Mutating a nanobody against glutaredoxin 2

The target is bacterial glutaredoxin 2, a member of a family of small redox proteins. The site considered here spans a helix, nearby loops and strands, and mixes charged with nonpolar side chains.

Target sequence: MGSTFLILYSKPGCHLCEGLQEKLTQVNQPKFILEIRDITTREDWFAVYQYEIPVLCQKLQDREKPLPRLSPRASVKQLEQMLQKYLI

Starting nanobody: EVQLVESGGGLVQPGRSLTLSCAASGFITDDDVMGWYRQAPGKQRELVAAIRRGRTHAADSVKGRFTISRDNAKNSIYLQMNSLRPEDTALYYCAAITLGDDIRTYWGQGTQVTVSS

Modelled complex:
Amino acid sequence: MGSTFLILYSKPGCHLCEGLQEKLTQVNQPKFILEIRDITTREDWFAVYQYEIPVLCQKLQDREKPLPRLSPRASVKQLEQMLQKYLI
Amino acid sequence: EVQLVESGGGLVQPGRSLTLSCAASGFITDDDVMGWYRQAPGKQRELVAAIRRGRTHAADSVKGRFTISRDNAKNSIYLQMNSLRPEDTALYYCAAITLGDDIRTYWGQGTQVTVSS
């Protein structure tokens, strides 16, 4: 029974990223530890994600598992349901 | 599984050019990221250049001098290194970041580039 780790790839000024981050702070279940990665601070993150952000992944021991994208209009409840379905 | 084989490293004089090659095996598509990283002794590994769907990115330290390209038919990437400087001396790694169901990074063994008089 280990902790669940999520990564949100983001950057300052990305409104969709800010919206998702805000919803993530409101999630009650499941429990997780969230790492925010500002892609402007690492050139390799920027190269991979600059046209894809926001990207939400589950961090696993040897890989990152991208989670499904939700509509920007999706509710916190829909976000909770997606997390409950896809986290491993 | 993806395997990456680099070639083209060597000892060159400052101001000269060198081309690195990386042949990939395994399942890689144009949606996946391929790139070159380098690591000098005592320094952290840093991105040099990356390519995905024909779009390229180069680190500020090499912009205008290094160009990454991709040949999808040969499943290969290249790094054209012009106007080489001693500070470009490093072990150069090919990398592939596959963006399928999981995000995974594969590394080559590295090829040494030494720029010295």

Binding is judged from predicted structures, so structures and outcomes alike are computed, not measured. Residues are numbered sequentially along each chain, not by an antibody scheme. Each round mutates the template, the best design so far.

At the start, the nanobody's CDR1, CDR2 and framework face target residues E43 to E52, the helix and the loop after it. CDR3 reaches target Y49 and the stretch from D62 to P66.

Round 1 tries A59S/G100P/D102S, and predicted binding is weaker. In the template, binder D102 forms a salt bridge with target R63, while binder A59 and G100 only graze the site. Losing that bridge or stiffening CDR3 with proline could be responsible, but the variant has no reliable pose to inspect.

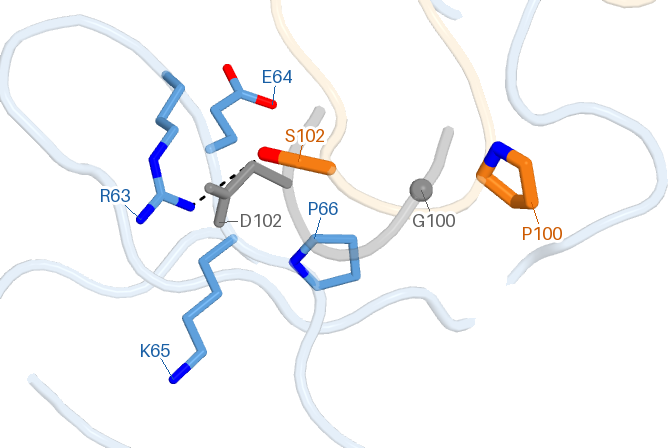
D102S and G100P near target R63, E64, K65 and P66, with old side chains gray, new ones orange and target residues blue. Here and below, any dashes link polar atoms that lie close in one sampled model; the text goes by what most predictions agree on, which may be fewer bonds.

With D101F in round 2, computed binding goes down. Binder D101 lies at the fringe of target K65 and P66, and the mutant cannot be placed confidently. An acid may suit the nearby lysine better than a phenyl ring does.

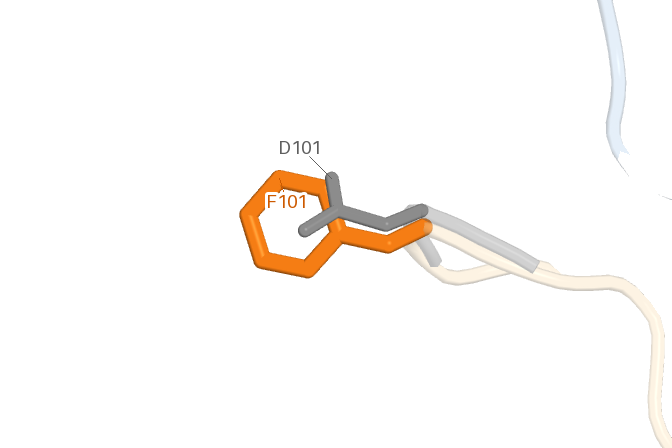
D101F, with no target residue close enough to draw.

Round 3 combines R55I/D101I/D102S and weakens predicted binding. It replaces binder R55, which rests on target Y51, and strips acids from beside target R63 and K65. The new pose is uncertain, and no single mutation can be blamed.

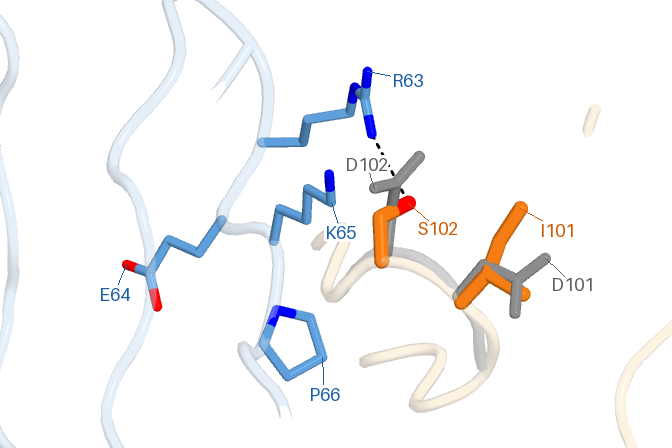
D102S and D101I near target R63, E64, K65 and P66.

In round 4, A50V sends computed binding up sharply. Binder A50 hardly reaches target A47, whereas valine packs against target E43 and D44, probably filling space beside the helix. Binder Y37 gains a hydrogen bond to target D44, and binder L99 meets target V48. Binder R52 trades its salt bridge with target E52 for a hydrogen bond to the backbone of A47. This variant becomes the template.

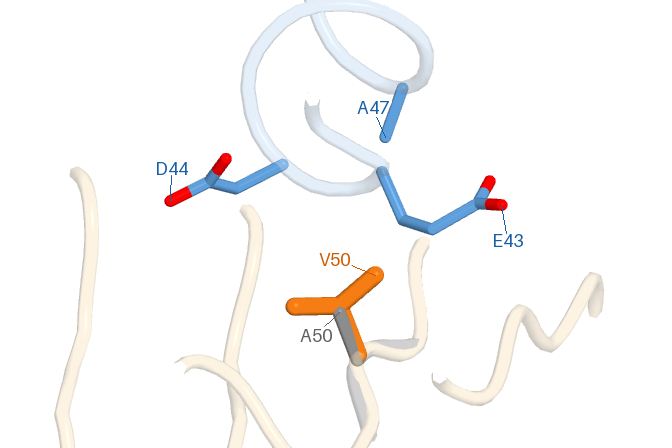
A50V near target E43, D44 and A47, with the old binder laid onto the new pose.

Round 5 makes I97L, and predicted binding is much weaker. Either side chain only brushes the target, so direct contacts explain little. Binder V50 loses its packing on target E43, as does binder I103 on target Y49, which suggests that position 97 shapes its neighbors.

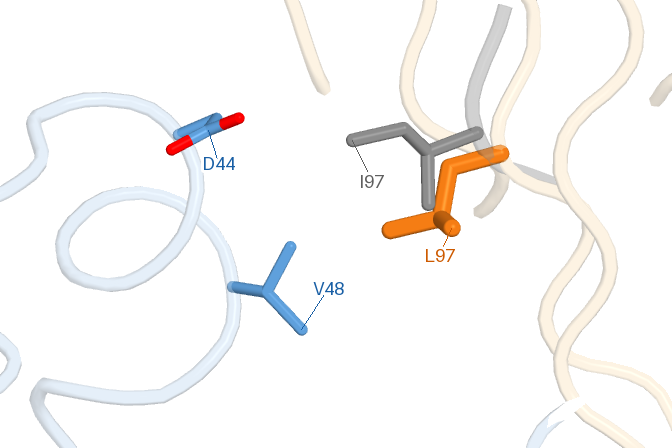
I97L near target D44 and V48.

V33A, in round 6, leaves computed binding about level. Binder V33 makes only glancing contact with target A47 and V48, and alanine still skims V48, so the extra bulk seems dispensable. The template keeps valine.

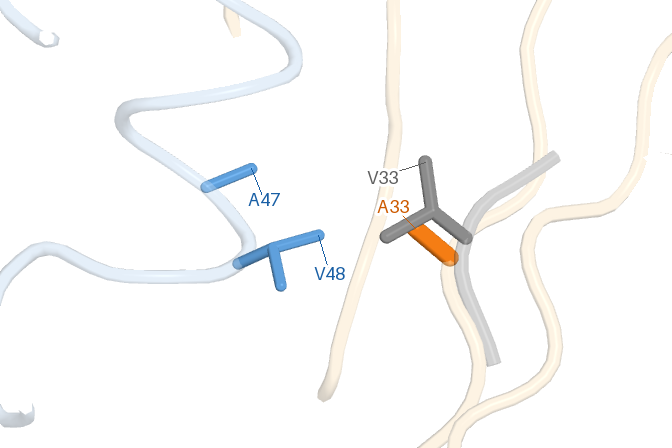
V33A near target A47 and V48.

Round 7 tests R52I/R104E, and computed binding drops steeply. Isoleucine cannot reproduce the hydrogen bond from binder R52 to the target backbone. Glutamate reverses the charge of binder R104, which pairs with target D62. Either change could matter, but no dependable pose emerges.

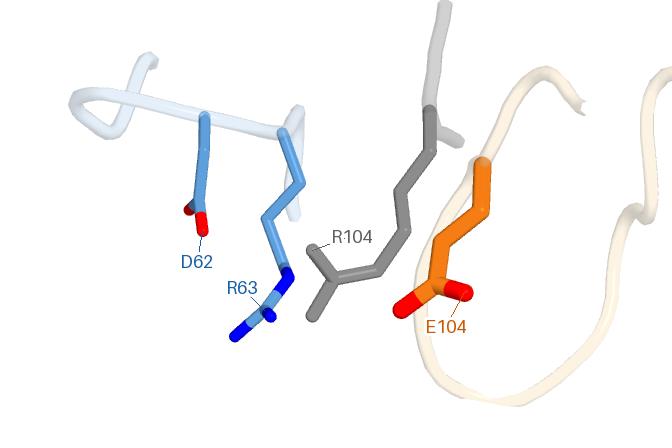
R104E near target D62 and R63.

After A58H/I103R in round 8, predicted binding is far weaker. Binder A58 is peripheral, but binder I103 nestles against target Y49 and P66 and shares a backbone hydrogen bond with E64. A charged arginine plausibly fits badly between those rings, though the variant's placement is unresolved.

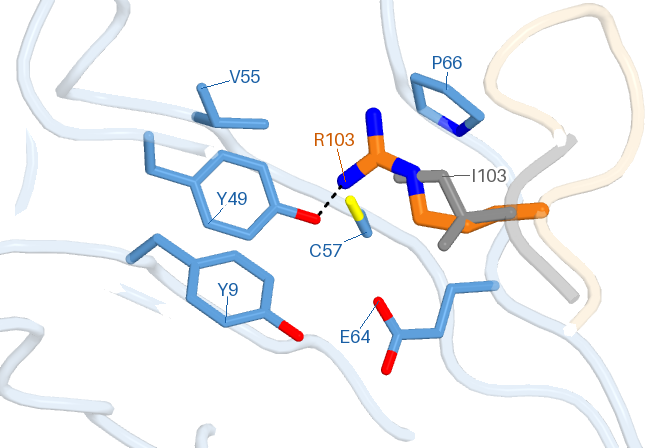
I103R near target Y9, Y49, V55, C57, E64 and P66.

Round 9 pairs V33A/H57Y, and predicted binding is stronger. Binder H57 lies against target E43 and F46. Tyrosine keeps those contacts, extends to A47 and hydrogen bonds to Q50. Because V33A alone changes little, the gain probably comes from the larger ring and its hydroxyl. Both mutations enter the template.

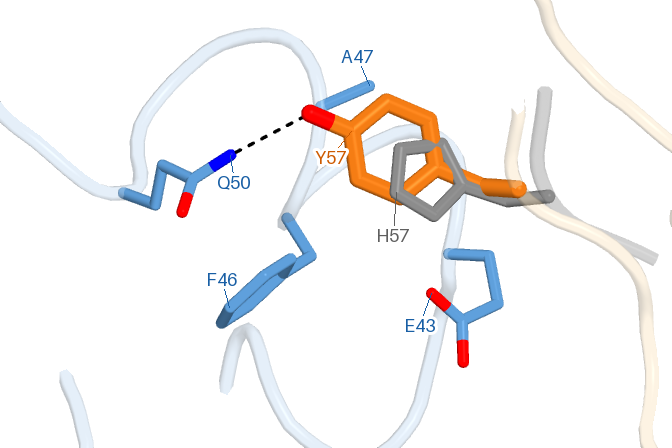
H57Y near target E43, F46, A47 and Q50.

In round 10, R52F/I103Q/R104N takes computed binding far down. The binder gives up an arginine that bonds to the backbone of target A47 and V48, a nonpolar side chain against target Y49 and P66, and the salt bridge partner of target D62. These losses cannot be separated, and the new pose is unreliable.

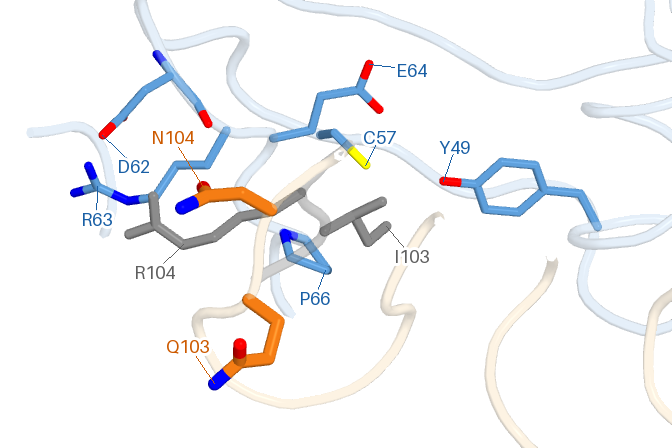
I103Q and R104N near target Y49, C57, D62, R63, E64 and P66, with the variant laid onto the earlier design's pose.

Round 11 introduces L99F/D101E/D102F, and predicted binding is much stronger. Binder F99 adds target Y49 to leucine's contact with V48. Binder E101, longer than aspartate, forms a salt bridge with target K65. Binder F102 sacrifices the bridge to target R63 but still lies along R63 and K65, and now reaches the nonpolar L60 and I88.

Broader packing and the new charge pair probably outweigh the losses, which include the hydrogen bond from binder Y37 to target D44. No mutation is isolated, and all three carry forward.

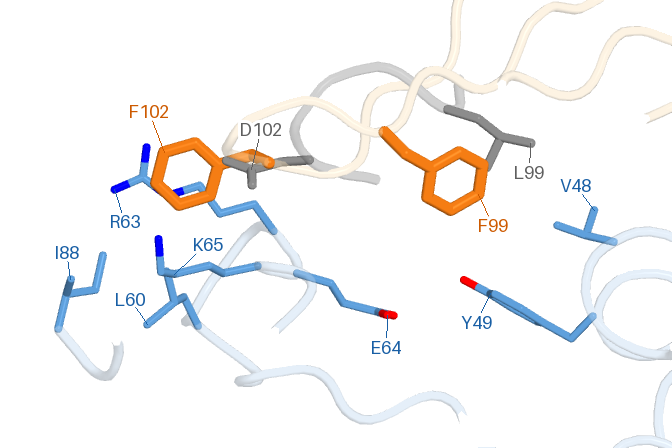
D102F and L99F near target V48, Y49, L60, R63, E64, K65 and I88.

With G100M/I103M in round 12, computed binding falls a long way. Binder G100 scarcely meets target P66, while binder I103 sits against target E64 and P66. CDR3 may need glycine's flexibility, isoleucine's branched shape or both, but there is no trustworthy pose to check.

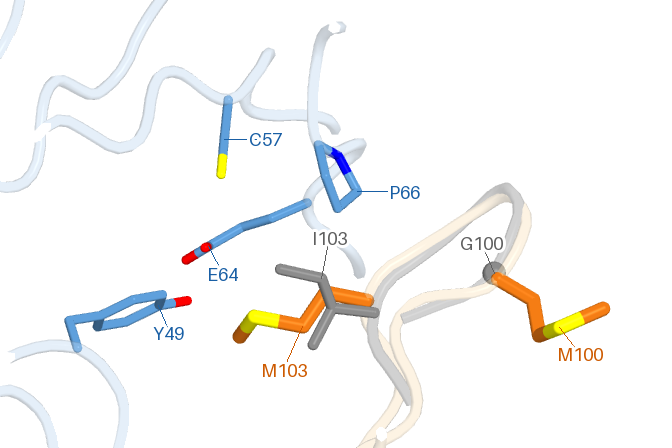
I103M and G100M near target Y49, C57, E64 and P66.

Round 13 tries R52M/F102L/I103K, leaving predicted binding far weaker. Binder M52 still touches target E52 but lacks arginine's hydrogen bond to the V48 backbone. Binder L102 keeps only target K65 from phenylalanine's broad patch. Binder K103 adds a hydrogen bond to target Y49 and a salt bridge with E64, so new polar contacts do not guarantee a better design.

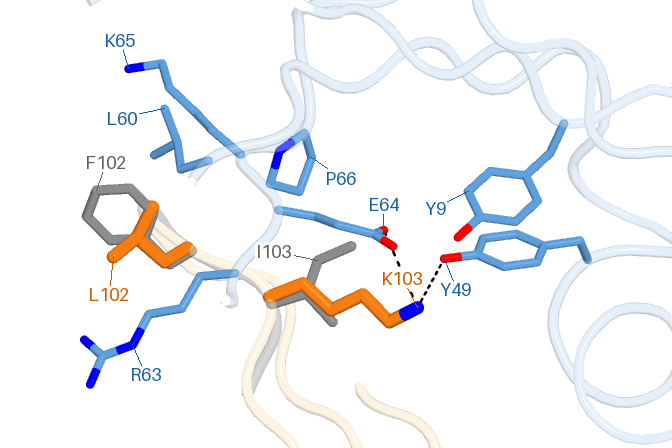
F102L and I103K near target Y9, Y49, L60, R63, E64, K65 and P66.

Y57I/G100E, in round 14, greatly lowers computed binding. In this template, binder Y57 covers target E43, F46 and A47, with its hydrogen bond now going to E43. Isoleucine offers neither ring nor hydroxyl, although replacing the glycine may also hurt. The variant's pose remains uncertain.

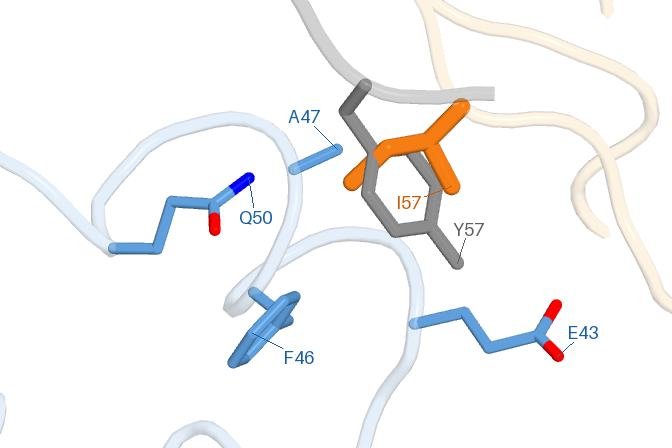
Y57I near target E43, F46, A47 and Q50.

Round 15 makes I97Y/E101W/F102Q, and predicted binding is much weaker. The nanobody shifts, with its Y97 making little contact and its W101 bonding backbone to backbone with target R69. The salt bridge to target K65 and the packing of binder F102 disappear, as does a bridge from binder R53 to target E52. The contacts gained apparently fail to compensate.

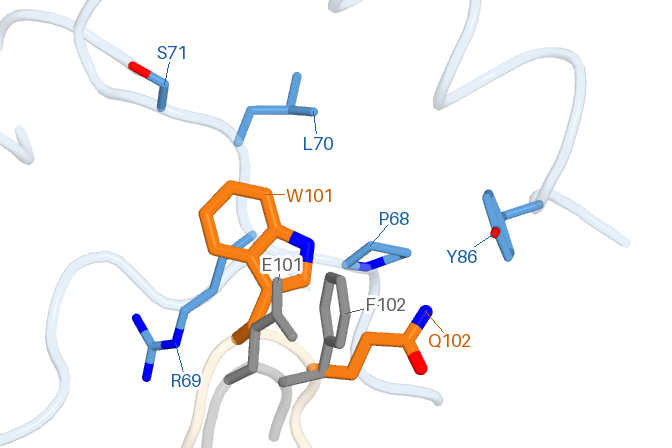
F102Q and E101W near target P68, R69, L70, S71 and Y86, with the old binder laid onto the new pose.

In round 16, V50A/T56P/I97R brings computed binding down. Binder A50 loses valine's close fit against target A47, binder P56 loses a faint contact with target Q50, and binder R97 stays marginal. The result agrees with round 4 in favoring valine, though the other mutations may contribute.

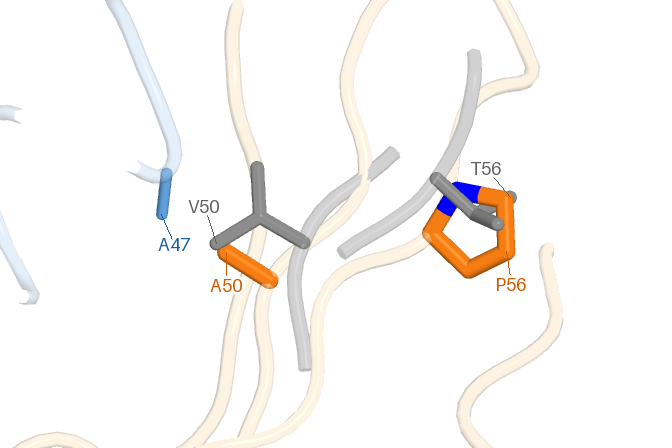
V50A and T56P near target A47.

The best design is the template from round 11. It carries V33A/A50V/H57Y/L99F/D101E/D102F, has a confidently modelled interface, and is predicted to bind far more strongly than the start.

Final nanobody: EVQLVESGGGLVQPGRSLTLSCAASGFITDDDAMGWYRQAPGKQRELVAVIRRGRTYAADSVKGRFTISRDNAKNSIYLQMNSLRPEDTALYYCAAITFGEFIRTYWGQGTQVTVSS

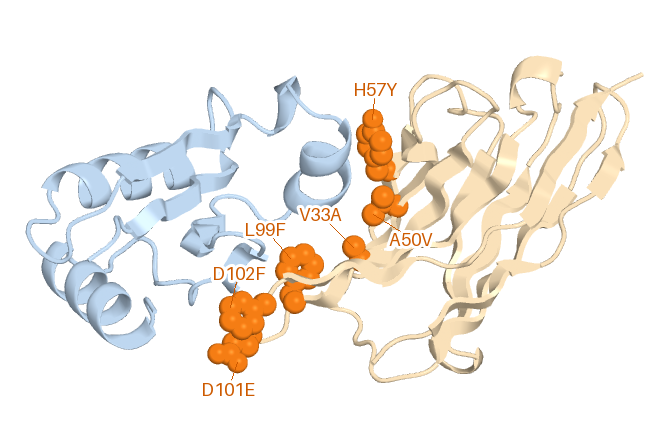
The final complex, with the target pale blue, the binder pale orange and side chains that differ from the start as orange spheres.

Against the target's helix, the predictions favor a compact valine at binder position 50 and a tyrosine at 57 that both packs and hydrogen bonds, while 33 accepts valine or alanine. The favored design also keeps binder R52 for the target's backbone and binder R53 for target E52.

In CDR3, the predictions favor a combination: phenylalanine at 99 over target V48 and Y49, an acid at 101 facing target K65, and phenylalanine at 102 across target L60, R63, K65 and I88. They argue against leucine at binder 97 and phenylalanine at 101. They also discourage replacing the binder's flexible G100, nonpolar I103 or basic R52 and R104, though that evidence comes only from combined mutations.